The target is a HAD family phosphatase from Treponema, and the binder is a nanobody. Residues are numbered sequentially along each chain.

Target sequence: MIFIFDMGGVVTTSAAVEKQICNVIGISEEQFFEYCGCGNGNASYGDPGVKLNKYVPNSSDLLTLLSNGTITTNQFWQEFSARSGKSIQSDYWHLLFHPELNGDVVKIVKKLRGKYRVVCGTNTIDSHYMNHIERGDYTLFDQTYASNILGVSKPDPKFWKLILLAENVNPEDAFFTDDNINNCAAASSLKLRVHQFINAADLEAAVSEWL

Starting nanobody, the first parent: QVQLVESGGGLVQAGGSLRLSCAASGNILDFSRVGWYRQTPGSQRELVATILSVRGRFAGNTNYVDSVKGRFTISGDNAKNTVYLQMSSLKPEDTAVYYCNLARLDSETGELYDYWGQGTQVTVSS

In silico complex, binder last:
């Protein structure tokens, strides 16, 4: 058995920064997503605090490119500045991101890790990945599989297939928890054991046989 | 279609170091796990260390069996299409034939394919 935890909205609070970015640079959220190339103003990189409509990823969407690590946040701001006509000189992805650990979930992670391999499977961007590195947050896990490093993001099935390949485990021997229903559905279609995260008590019940 | 050739094995005293190389003649840089297994006579092959490769490069994700953590380091060289196993603080228990392995995820079908090298002998004397 291995255990795969989502980060934002599970191990940490959901720290949505798009609204704060919009406030700092003086645009609406609709304009923000339009400048990113996200059609209906949605993104696939998975901040649970952002209300997501169904979104089809494409290679020109700046948020998908950022989540997949195709571009850096520096390249993001250069292109976003060109599209918006604003001169953005600071990395607001990094500056505004302040997640907090969910202490009750952290306790469950530590208990499981006493007996089993516990890994992180997260959609993230290079700046937020660096925020977590600076804080030491990823030391909770035996390994972290980040979308910007893997080059593929949830809910793309290749995300889990790469983790299973790296960990040398069959899908039925992996437990995955995520608060995003689309990520849960994708992992379930691959025959992983899946739990849609609600709170720590519900998670503890779902993993009770392994505690 | 993919050939793997190991080199760098040999005889070394306990506490010594060796660097194994696995040179590939085909694509190992997309949706693949490249790694090292070892085998002693009469035993099954044991996974030693792995590195992921995606999108034309070795990713930073490496995994090790517990018995080699802190002593062995796996790394890759994109330009040479080569994976290395740096072995330090070697013990007699590390004596084995070391095999390079590529496990590739087919991007269209999702099927897993394995490729193996011929192996290189590592002998650690006391």
């Amino acid at each position: 058995m291995i255990f795969i935890f989502d980060m934002g909205g599970v191990v940490t609070t959901s720290a949505a920064v798009e609204k704060q970015i919009c406030n700092v640079i003086g645009i609406s959220e609709e304009q923000f997503f339009e400048y990113c190339g996200c059609g209906n103003g949605n993104a696939s990189y998975g901040d649970p605090g952002v209300k997501l409509n169904k979104y089809v990823p494409n290679s020109s969407d700046l948020l998908t490119l950022l989540s997949n690590g195709t571009i850096t946040t520096n390249q993001f701001w250069q292109e976003f500045s060109a599209r918006s006509g604003k001169s953005i000189q600071s990395d607001y992805w990094h500056l505004l991101f302040h997640p907090e650990l969910n202490g009750d979930v952290v306790k469950i992670v530590k208990k499981l890790r006493g007996k089993y391999r516990v890994v992180c499977g997260t959609n993230t961007i290079d700046s937020h990945y660096m925020n977590h590195i600076e804080r030491g947050d990823y030391t909770l896990f035996d390994q972290t599989y980040a979308s910007n490093i893997l080059g593929v993001s949830k809910p793309d099935p290749k995300f889990w297939k790469l983790i299973l390949l790296a960990e040398n485990v069959n899908p039925e021997d992996a437990f995955f928890t995520d608060d995003n229903i689309n990520n849960c559905a994708a992992a379930s279609s691959l025959k992983l054991r899946v739990h849609q995260f609600i709170n720590a008590a519900d998670l503890e019940a779902a993993v009770s046989e392994w505690l | 279609q993919v050939q793997l050739v190991e080199s760098g094995g040999g005889l070394v005293q306990a506490g010594g170091s060796l660097r194994l190389s696995c040179a590939a003649s085909g694509n190992i840089l997309d949706f693949s796990r490249v790694g090292w297994y070892r085998q002693t006579p009469g035993s099954q092959r044991e996974l030693v260390a792995t590195i992921l490769s995606v999108r034309g490069r070795f990713a930073g994700n490496t995994n090790y069996v517990d018995s080699v953590k802190g002593r062995f380091t796996i790394s890759g060289d994109n330009a040479k299409n080569t994976v290395y196993l740096q072995m330090s603080s070697l013990k007699p228990e590390d004596t084995a034939v070391y095999y390079c392995n590529l496990a590739r995820l087919d991007s269209e079908t999702g099927e897993l394919y394995d490729y193996w090298g011929q192996g290189t002998q590592v002998t650690v004397s006391s």

Every structure and every outcome described here is a structure prediction model's opinion of the interface; none of it was measured at the bench.

## Variant 1: Leu52 to Asn

Leu52 lies in the second CDR loop of the binder, where its side chain rests against target Ala166. The edit puts a polar amide in place of an apolar side chain of similar size. Computed for Leu52 to Asn: much weaker binding to the target. The parent stays as it was. The model finds no placement of this variant that it trusts, so there are no new contacts to read. A likely reason is that polar Asn is a poor substitute for Leu against an apolar alanine.

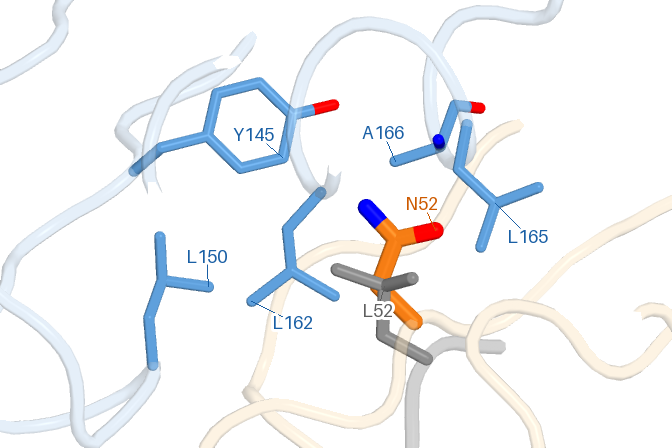
Leu52 to Asn, laid onto the parent's pose, with the old side chain in gray, the new one in orange and target residues Tyr145, Leu150, Leu162, Leu165 and Ala166 in blue. In every panel, a dashed line is a polar contact in that particular model; only those that persist from model to model count as bonds in the text.

## Variant 2: Arg33 to Leu

Arg33, in the first CDR loop, hydrogen-bonds to the backbone of target Leu165 and to target Asn168, and also lies against the Leu165 side chain. Binding of this binder to the target, given Arg33 to Leu, is predicted to stay about level, and the parent is kept. Leu33 gives up both hydrogen bonds but touches target Leu165 and Ala166. Nearby, Phe31 gains target Val152, while Leu52 loses Ala166 and Val54 loses Leu162. Perhaps the added apolar contact roughly pays for the lost polar ones.

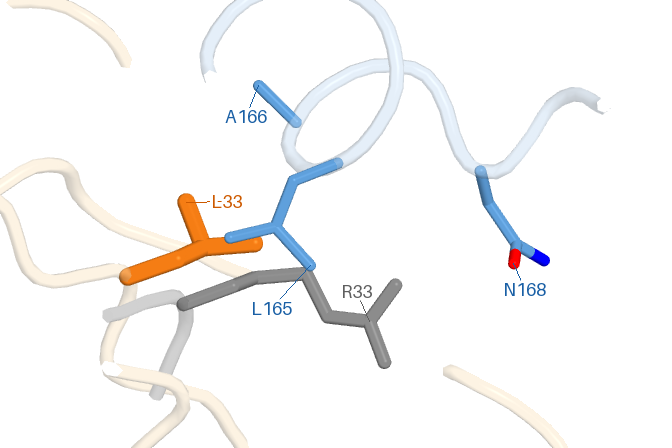
Arg33 to Leu, shown with target residues Leu165, Ala166 and Asn168.

## Variant 3: Leu112 to Phe

Leu112 sits in the third CDR loop and makes apolar contact with target Leu165. The edit exchanges it for a larger, aromatic side chain. Set against the parent, the Leu112 to Phe variant is predicted to match it closely, so the parent does not change. Phe112 keeps the contact with Leu165. Arg33 now also touches target Ala166 and Asn168, and Tyr37 hydrogen-bonds to Asn168, but Phe31 loses target Lys158. Since both side chains are apolar, it is plausible that one replaces the other at little cost.

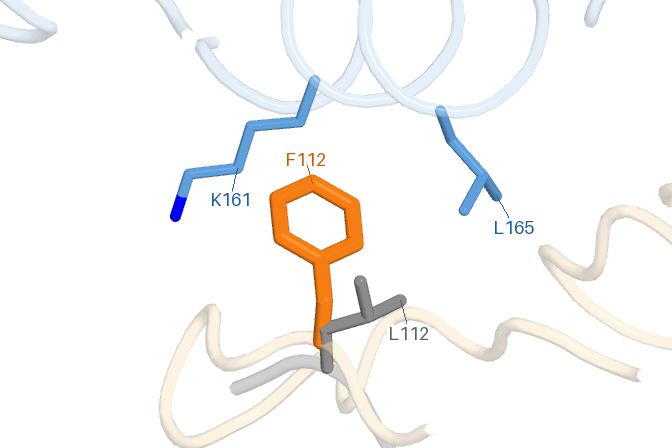
Leu112 to Phe, shown with target residues Lys161 and Leu165.

## Variant 4: Leu52 to Phe with Gly110 to Leu

Two edits come together. Leu52 again starts in contact with target Ala166. Gly110, in the third CDR loop, has no side chain and only grazes target Lys161. One would expect the Leu52 to Phe, Gly110 to Leu variant, compared with the parent, to bind the target far more weakly. The parent is retained. No dependable pose emerges for either new side chain, so the contacts do not explain the result, and the pair cannot show which edit is responsible.

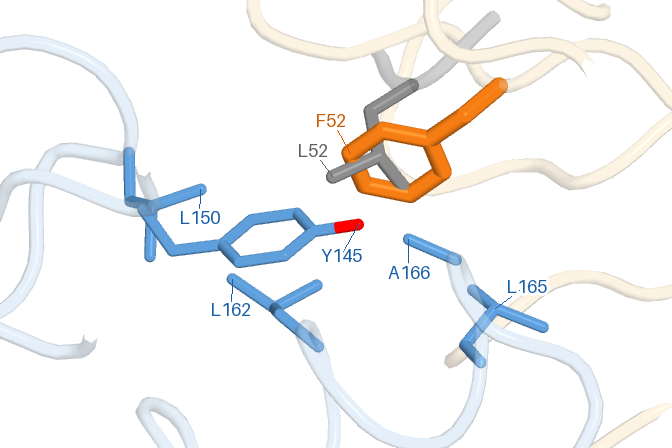
Leu52 to Phe, shown with target residues Tyr145, Leu150, Leu162, Leu165 and Ala166.

## Variant 5: Leu52 to Ala with Leu105 to Lys

Here Leu52, against target Ala166, is cut back to Ala, and Leu105, a third-loop residue lying against target Lys161, becomes Lys. The model suggests that this pair of edits leaves affinity for the target far lower than before, and the parent stands. The predicted placement is again too uncertain to give contacts. Ala52 offers less apolar surface, and Lys105 would bring a positive charge towards a positively charged lysine; either could contribute, but the two are not separated.

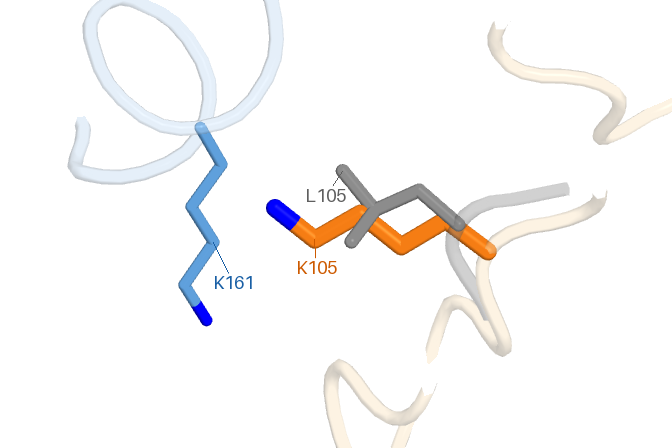
Leu105 to Lys, laid onto the parent's pose, shown with target residue Lys161.

## Variant 6: Ser32 to Ile

Ser32, in the first CDR loop, is small and polar and comes only marginally near target Leu165. The interaction between the target and the Ser32 to Ile variant is predicted to suffer, though not drastically, and the parent is unchanged. Ile32 does gain contact with target Leu162 and Leu165, Thr50 hydrogen-bonds to the backbone of Ala166, and Leu105 reaches Lys158. Against that, Phe31 loses both Lys158 and Leu162, and Arg33 loses its hydrogen bond to Asn168. The bulkier side chain may be displacing its neighbors.

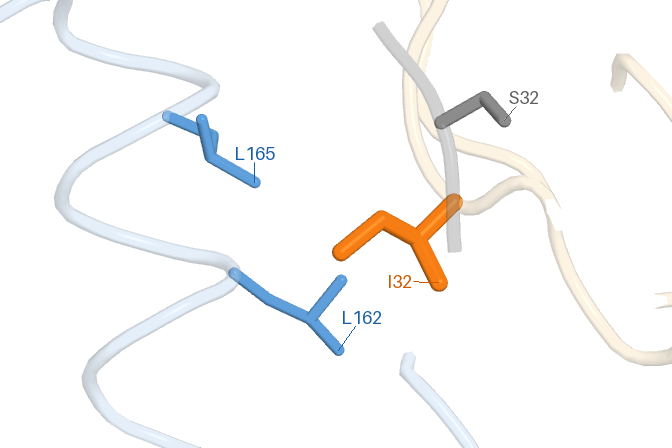
Ser32 to Ile, shown with target residues Leu162 and Leu165.

## Variant 7: Leu52 to Asn with Leu112 to Tyr

This variant repeats Leu52 to Asn, at the contact with target Ala166, and adds Leu112 to Tyr, at the contact with target Leu165. Computed for Leu52 to Asn with Leu112 to Tyr: much weaker binding to the target. The parent remains in place. The model cannot position the binder with confidence. Asn52 alone already gave a loss of this size, so it may be enough to account for this one; the result says little about Tyr112.

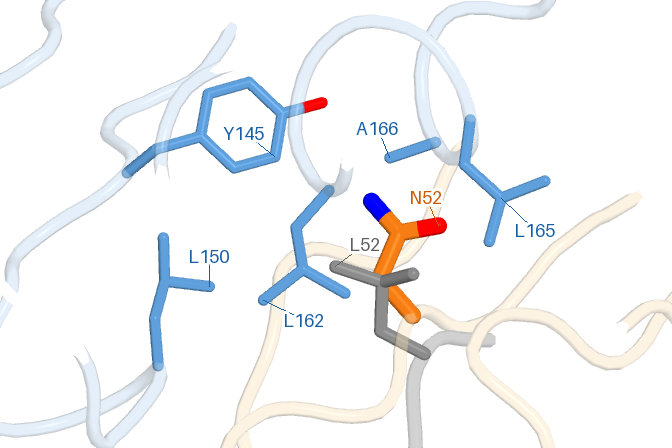
Leu52 to Asn, laid onto the parent's pose, shown with target residues Tyr145, Leu150, Leu162, Leu165 and Ala166.

## Variant 8: Phe31 to Lys with Leu52 to Phe

Phe31, in the first CDR loop, touches target Lys158 and Leu162, while Leu52 touches target Ala166. Binding of this binder to the target, given Phe31 to Lys and Leu52 to Phe, is predicted to hold about steady, and the parent carries on. Lys31 keeps Leu162 but not Lys158, whose positive charge it shares. Phe52 reaches target Leu150, Leu162 and Ala166. Arg33 gains Asn168, Arg55 gains Leu150, and the backbone of Gly110 hydrogen-bonds to Lys161. Val54 loses Leu162, and Asn61 loses Tyr145 and its hydrogen bond to the Thr144 backbone. Gains from the larger Phe52 may offset the losses, but the edits are not tested apart.

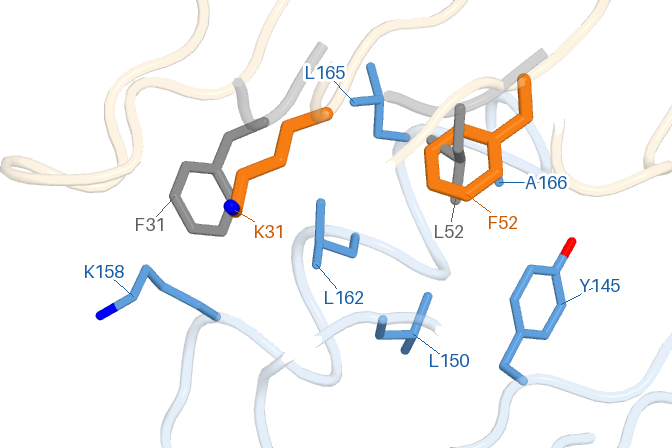
Phe31 to Lys and Leu52 to Phe, shown with target residues Tyr145, Leu150, Lys158, Leu162, Leu165 and Ala166.

## Variant 9: Leu52 to Val with Leu112 to Met

Both edits exchange one apolar side chain for another: Leu52, on target Ala166, becomes Val, and Leu112, on target Leu165, becomes Met. Set against the parent, this variant is predicted to underperform by a wide margin, so the parent is kept. Yet Val52 touches Leu162 as well as Ala166, Met112 keeps Leu165, and Arg33 gains Ala166; the only listed loss is Phe31's contact with Lys158. These contacts do not explain so large a drop, and neither edit can be singled out.

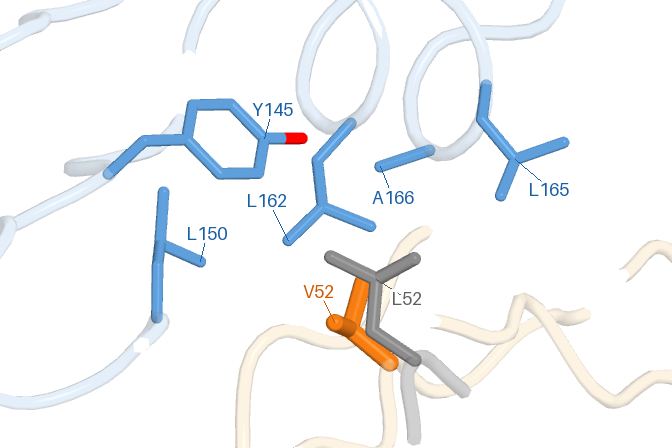
Leu52 to Val, shown with target residues Tyr145, Leu150, Leu162, Leu165 and Ala166.

## Variant 10: Ser32 to Leu with Leu105 to Phe

Ser32, at the margin of target Leu165, receives a bulky apolar side chain, and Leu105, against target Lys161, receives an aromatic one. One would expect this variant, compared with the parent, to bind the target far more weakly. The parent stays. With no trustworthy placement, there are no contacts to interpret. Bulk at position 32 was already unfavorable with Ile, which may be part of the cause, but the share due to Phe105 is unknown.

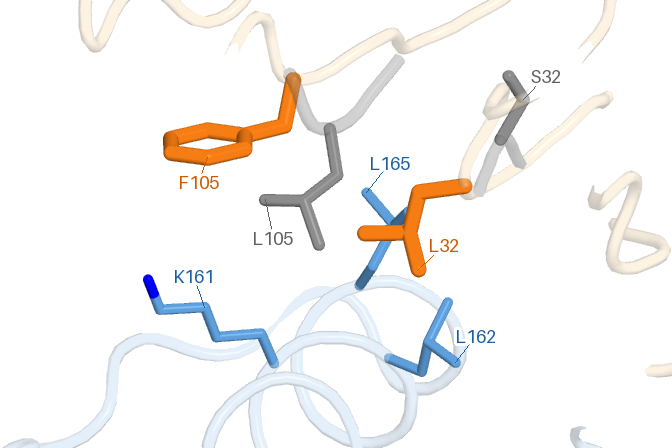
Leu105 to Phe and Ser32 to Leu, laid onto the parent's pose, shown with target residues Lys161, Leu162 and Leu165.

## Variant 11: Gly110 to Leu

Gly110 returns, this time edited alone. Without a side chain, it does little more than skim target Lys161. The model suggests that Gly110 to Leu leaves affinity for the target far higher than before, and this variant becomes the new parent. Leu110 touches target Pro157, Lys158 and Lys161. The gain comes despite the loss of Arg33's hydrogen bond to Asn168 and Val54's contact with Leu162. The likely reason is the new apolar surface, which can cover the proline and the carbon chains of the lysines.

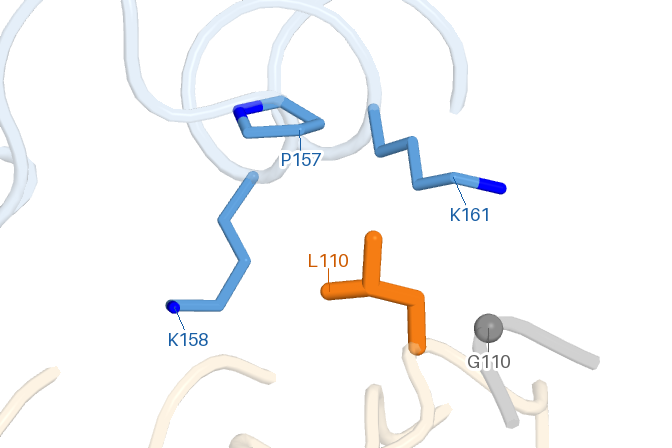
Gly110 to Leu, shown with target residues Pro157, Lys158 and Lys161.

## Variant 12: Leu105 to Asn

In the new parent, Leu105 touches target Lys161, Leu162 and Leu165. The edit keeps a similar size but makes the side chain polar. The interaction between the target and the Leu105 to Asn variant is predicted to suffer badly, and the parent, with Leu110, is retained. The model offers no firm pose. As the only edit here, Asn105 carries the loss itself, probably because a polar amide suits the two target leucines poorly.

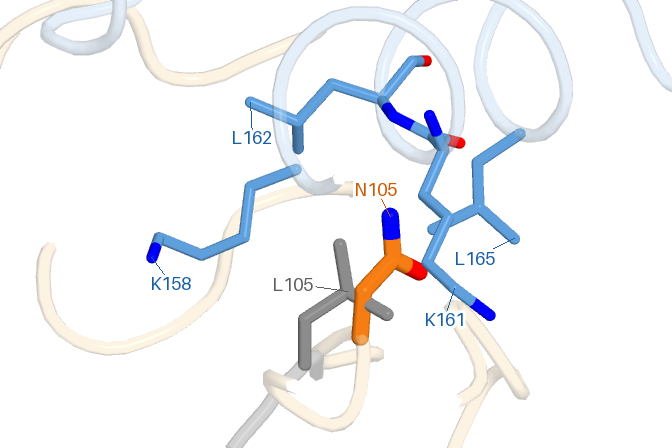
Leu105 to Asn, laid onto the parent's pose, shown with target residues Lys158, Lys161, Leu162 and Leu165.

## Variant 13: Leu52 to Phe with Glu111 to Thr

Leu52 now touches target Tyr145 as well as Ala166. Glu111, in the third CDR loop, has no lasting contact with the target. Computed for Leu52 to Phe with Glu111 to Thr: much weaker binding to the target. The parent does not move. The binder's position is left unresolved, so the contacts give no explanation. Phe52 may be too large beside Leu110, but Thr111 cannot be excluded.

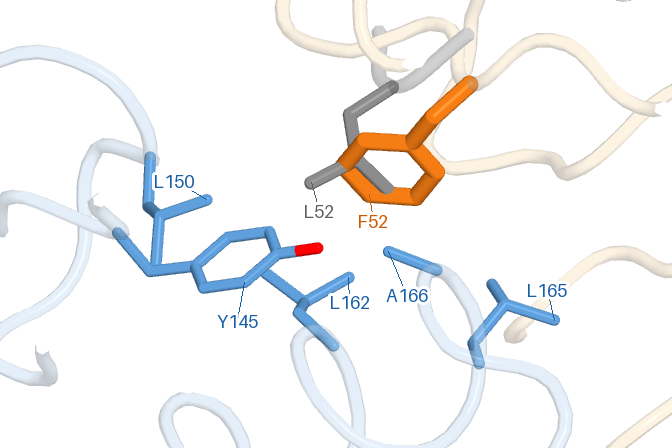
Leu52 to Phe, shown with target residues Tyr145, Leu150, Leu162, Leu165 and Ala166.

## Variant 14: Ala103 to Val with Leu112 to Tyr

Ala103, in the third CDR loop, just reaches target Leu165, and Leu112 lies against the same residue. Binding of this binder to the target, given Ala103 to Val and Leu112 to Tyr, is predicted to rise, and both edits pass into the new parent. Val103 now makes full contact with Leu165. Tyr112 keeps Leu165, adds Lys161, and hydrogen-bonds to the Lys161 backbone. Tyr plausibly helps by being both aromatic and polar, and Val by being larger than Ala, but the two are not tested separately.

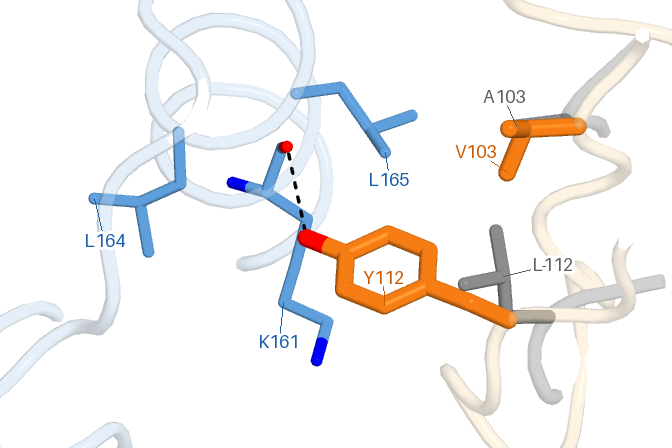
Leu112 to Tyr and Ala103 to Val, shown with target residues Lys161, Leu164 and Leu165.

## Variant 15: Leu52 to Phe with Leu105 to Asp

Leu52 touches target Tyr145 and Ala166, and Leu105 touches target Lys158, Lys161 and Leu162. Set against the parent, this variant is predicted to fall far short, so the parent stands. Once more no reliable pose is found. Asp105 could in principle attract the lysines, but it gives up the apolar side chain that meets Leu162, which may matter more. Phe52 may also contribute.

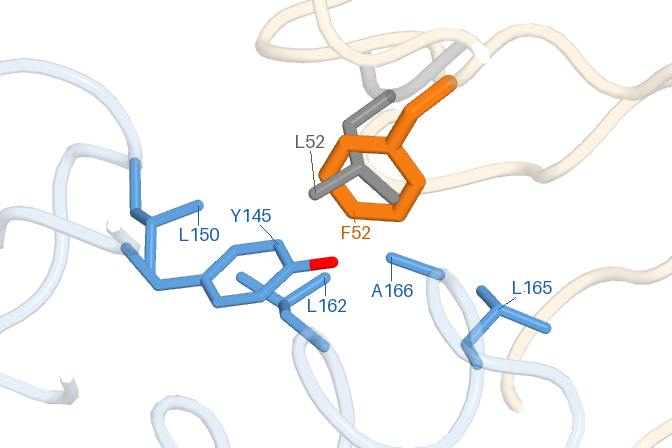
Leu52 to Phe, shown with target residues Tyr145, Leu150, Leu162, Leu165 and Ala166.

## What this target wants from a binder

The best design overall is the variant with Ala103 to Val and Leu112 to Tyr, built on Gly110 to Leu. It is predicted to bind far more tightly than the starting nanobody.

Final sequence: QVQLVESGGGLVQAGGSLRLSCAASGNILDFSRVGWYRQTPGSQRELVATILSVRGRFAGNTNYVDSVKGRFTISGDNAKNTVYLQMSSLKPEDTAVYYCNLVRLDSETLEYYDYWGQGTQVTVSS

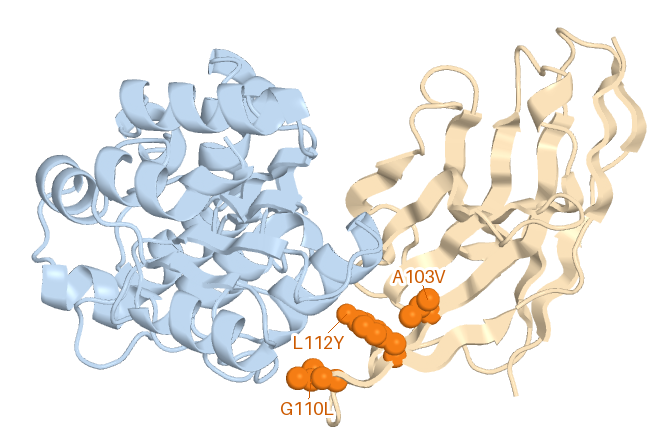
The whole final complex, with the target in pale blue, the binder in pale orange and the side chains that differ from the start as orange spheres.

The predictions favor an apolar third CDR loop against the target's helical surface around Pro157, Lys158, Lys161, Leu162 and Leu165. Position 110 wants an apolar side chain such as Leu, the clearest single gain. Position 105 wants to remain Leu: Asn alone is costly, and Lys, Phe and Asp each appear only in poor pairs. At position 112, Leu and Phe are about equal, while Tyr, with its added hydrogen bond, belongs to a better pair alongside Val103.

In the second loop, Leu52 is best kept beside Tyr145 and Ala166. Asn is harmful there by itself; Ala and Val occur only in failing pairs, and Phe held level only when joined with Lys31. In the first loop, position 32 should stay small, since Ile weakens predicted binding. Position 33 accepts either Arg or Leu, at least in the starting design.

Framework residues Asn61, Thr62 and Asn63 supply hydrogen bonds to the target around Gln143 to Tyr145, with Asn63 also reaching Arg117, Ala166 and Glu167. They were never varied, so keeping them is a cautious choice, not a tested one. Above all, the predictions advise against polar replacements at the buried leucines 52 and 105, and against added bulk at position 32.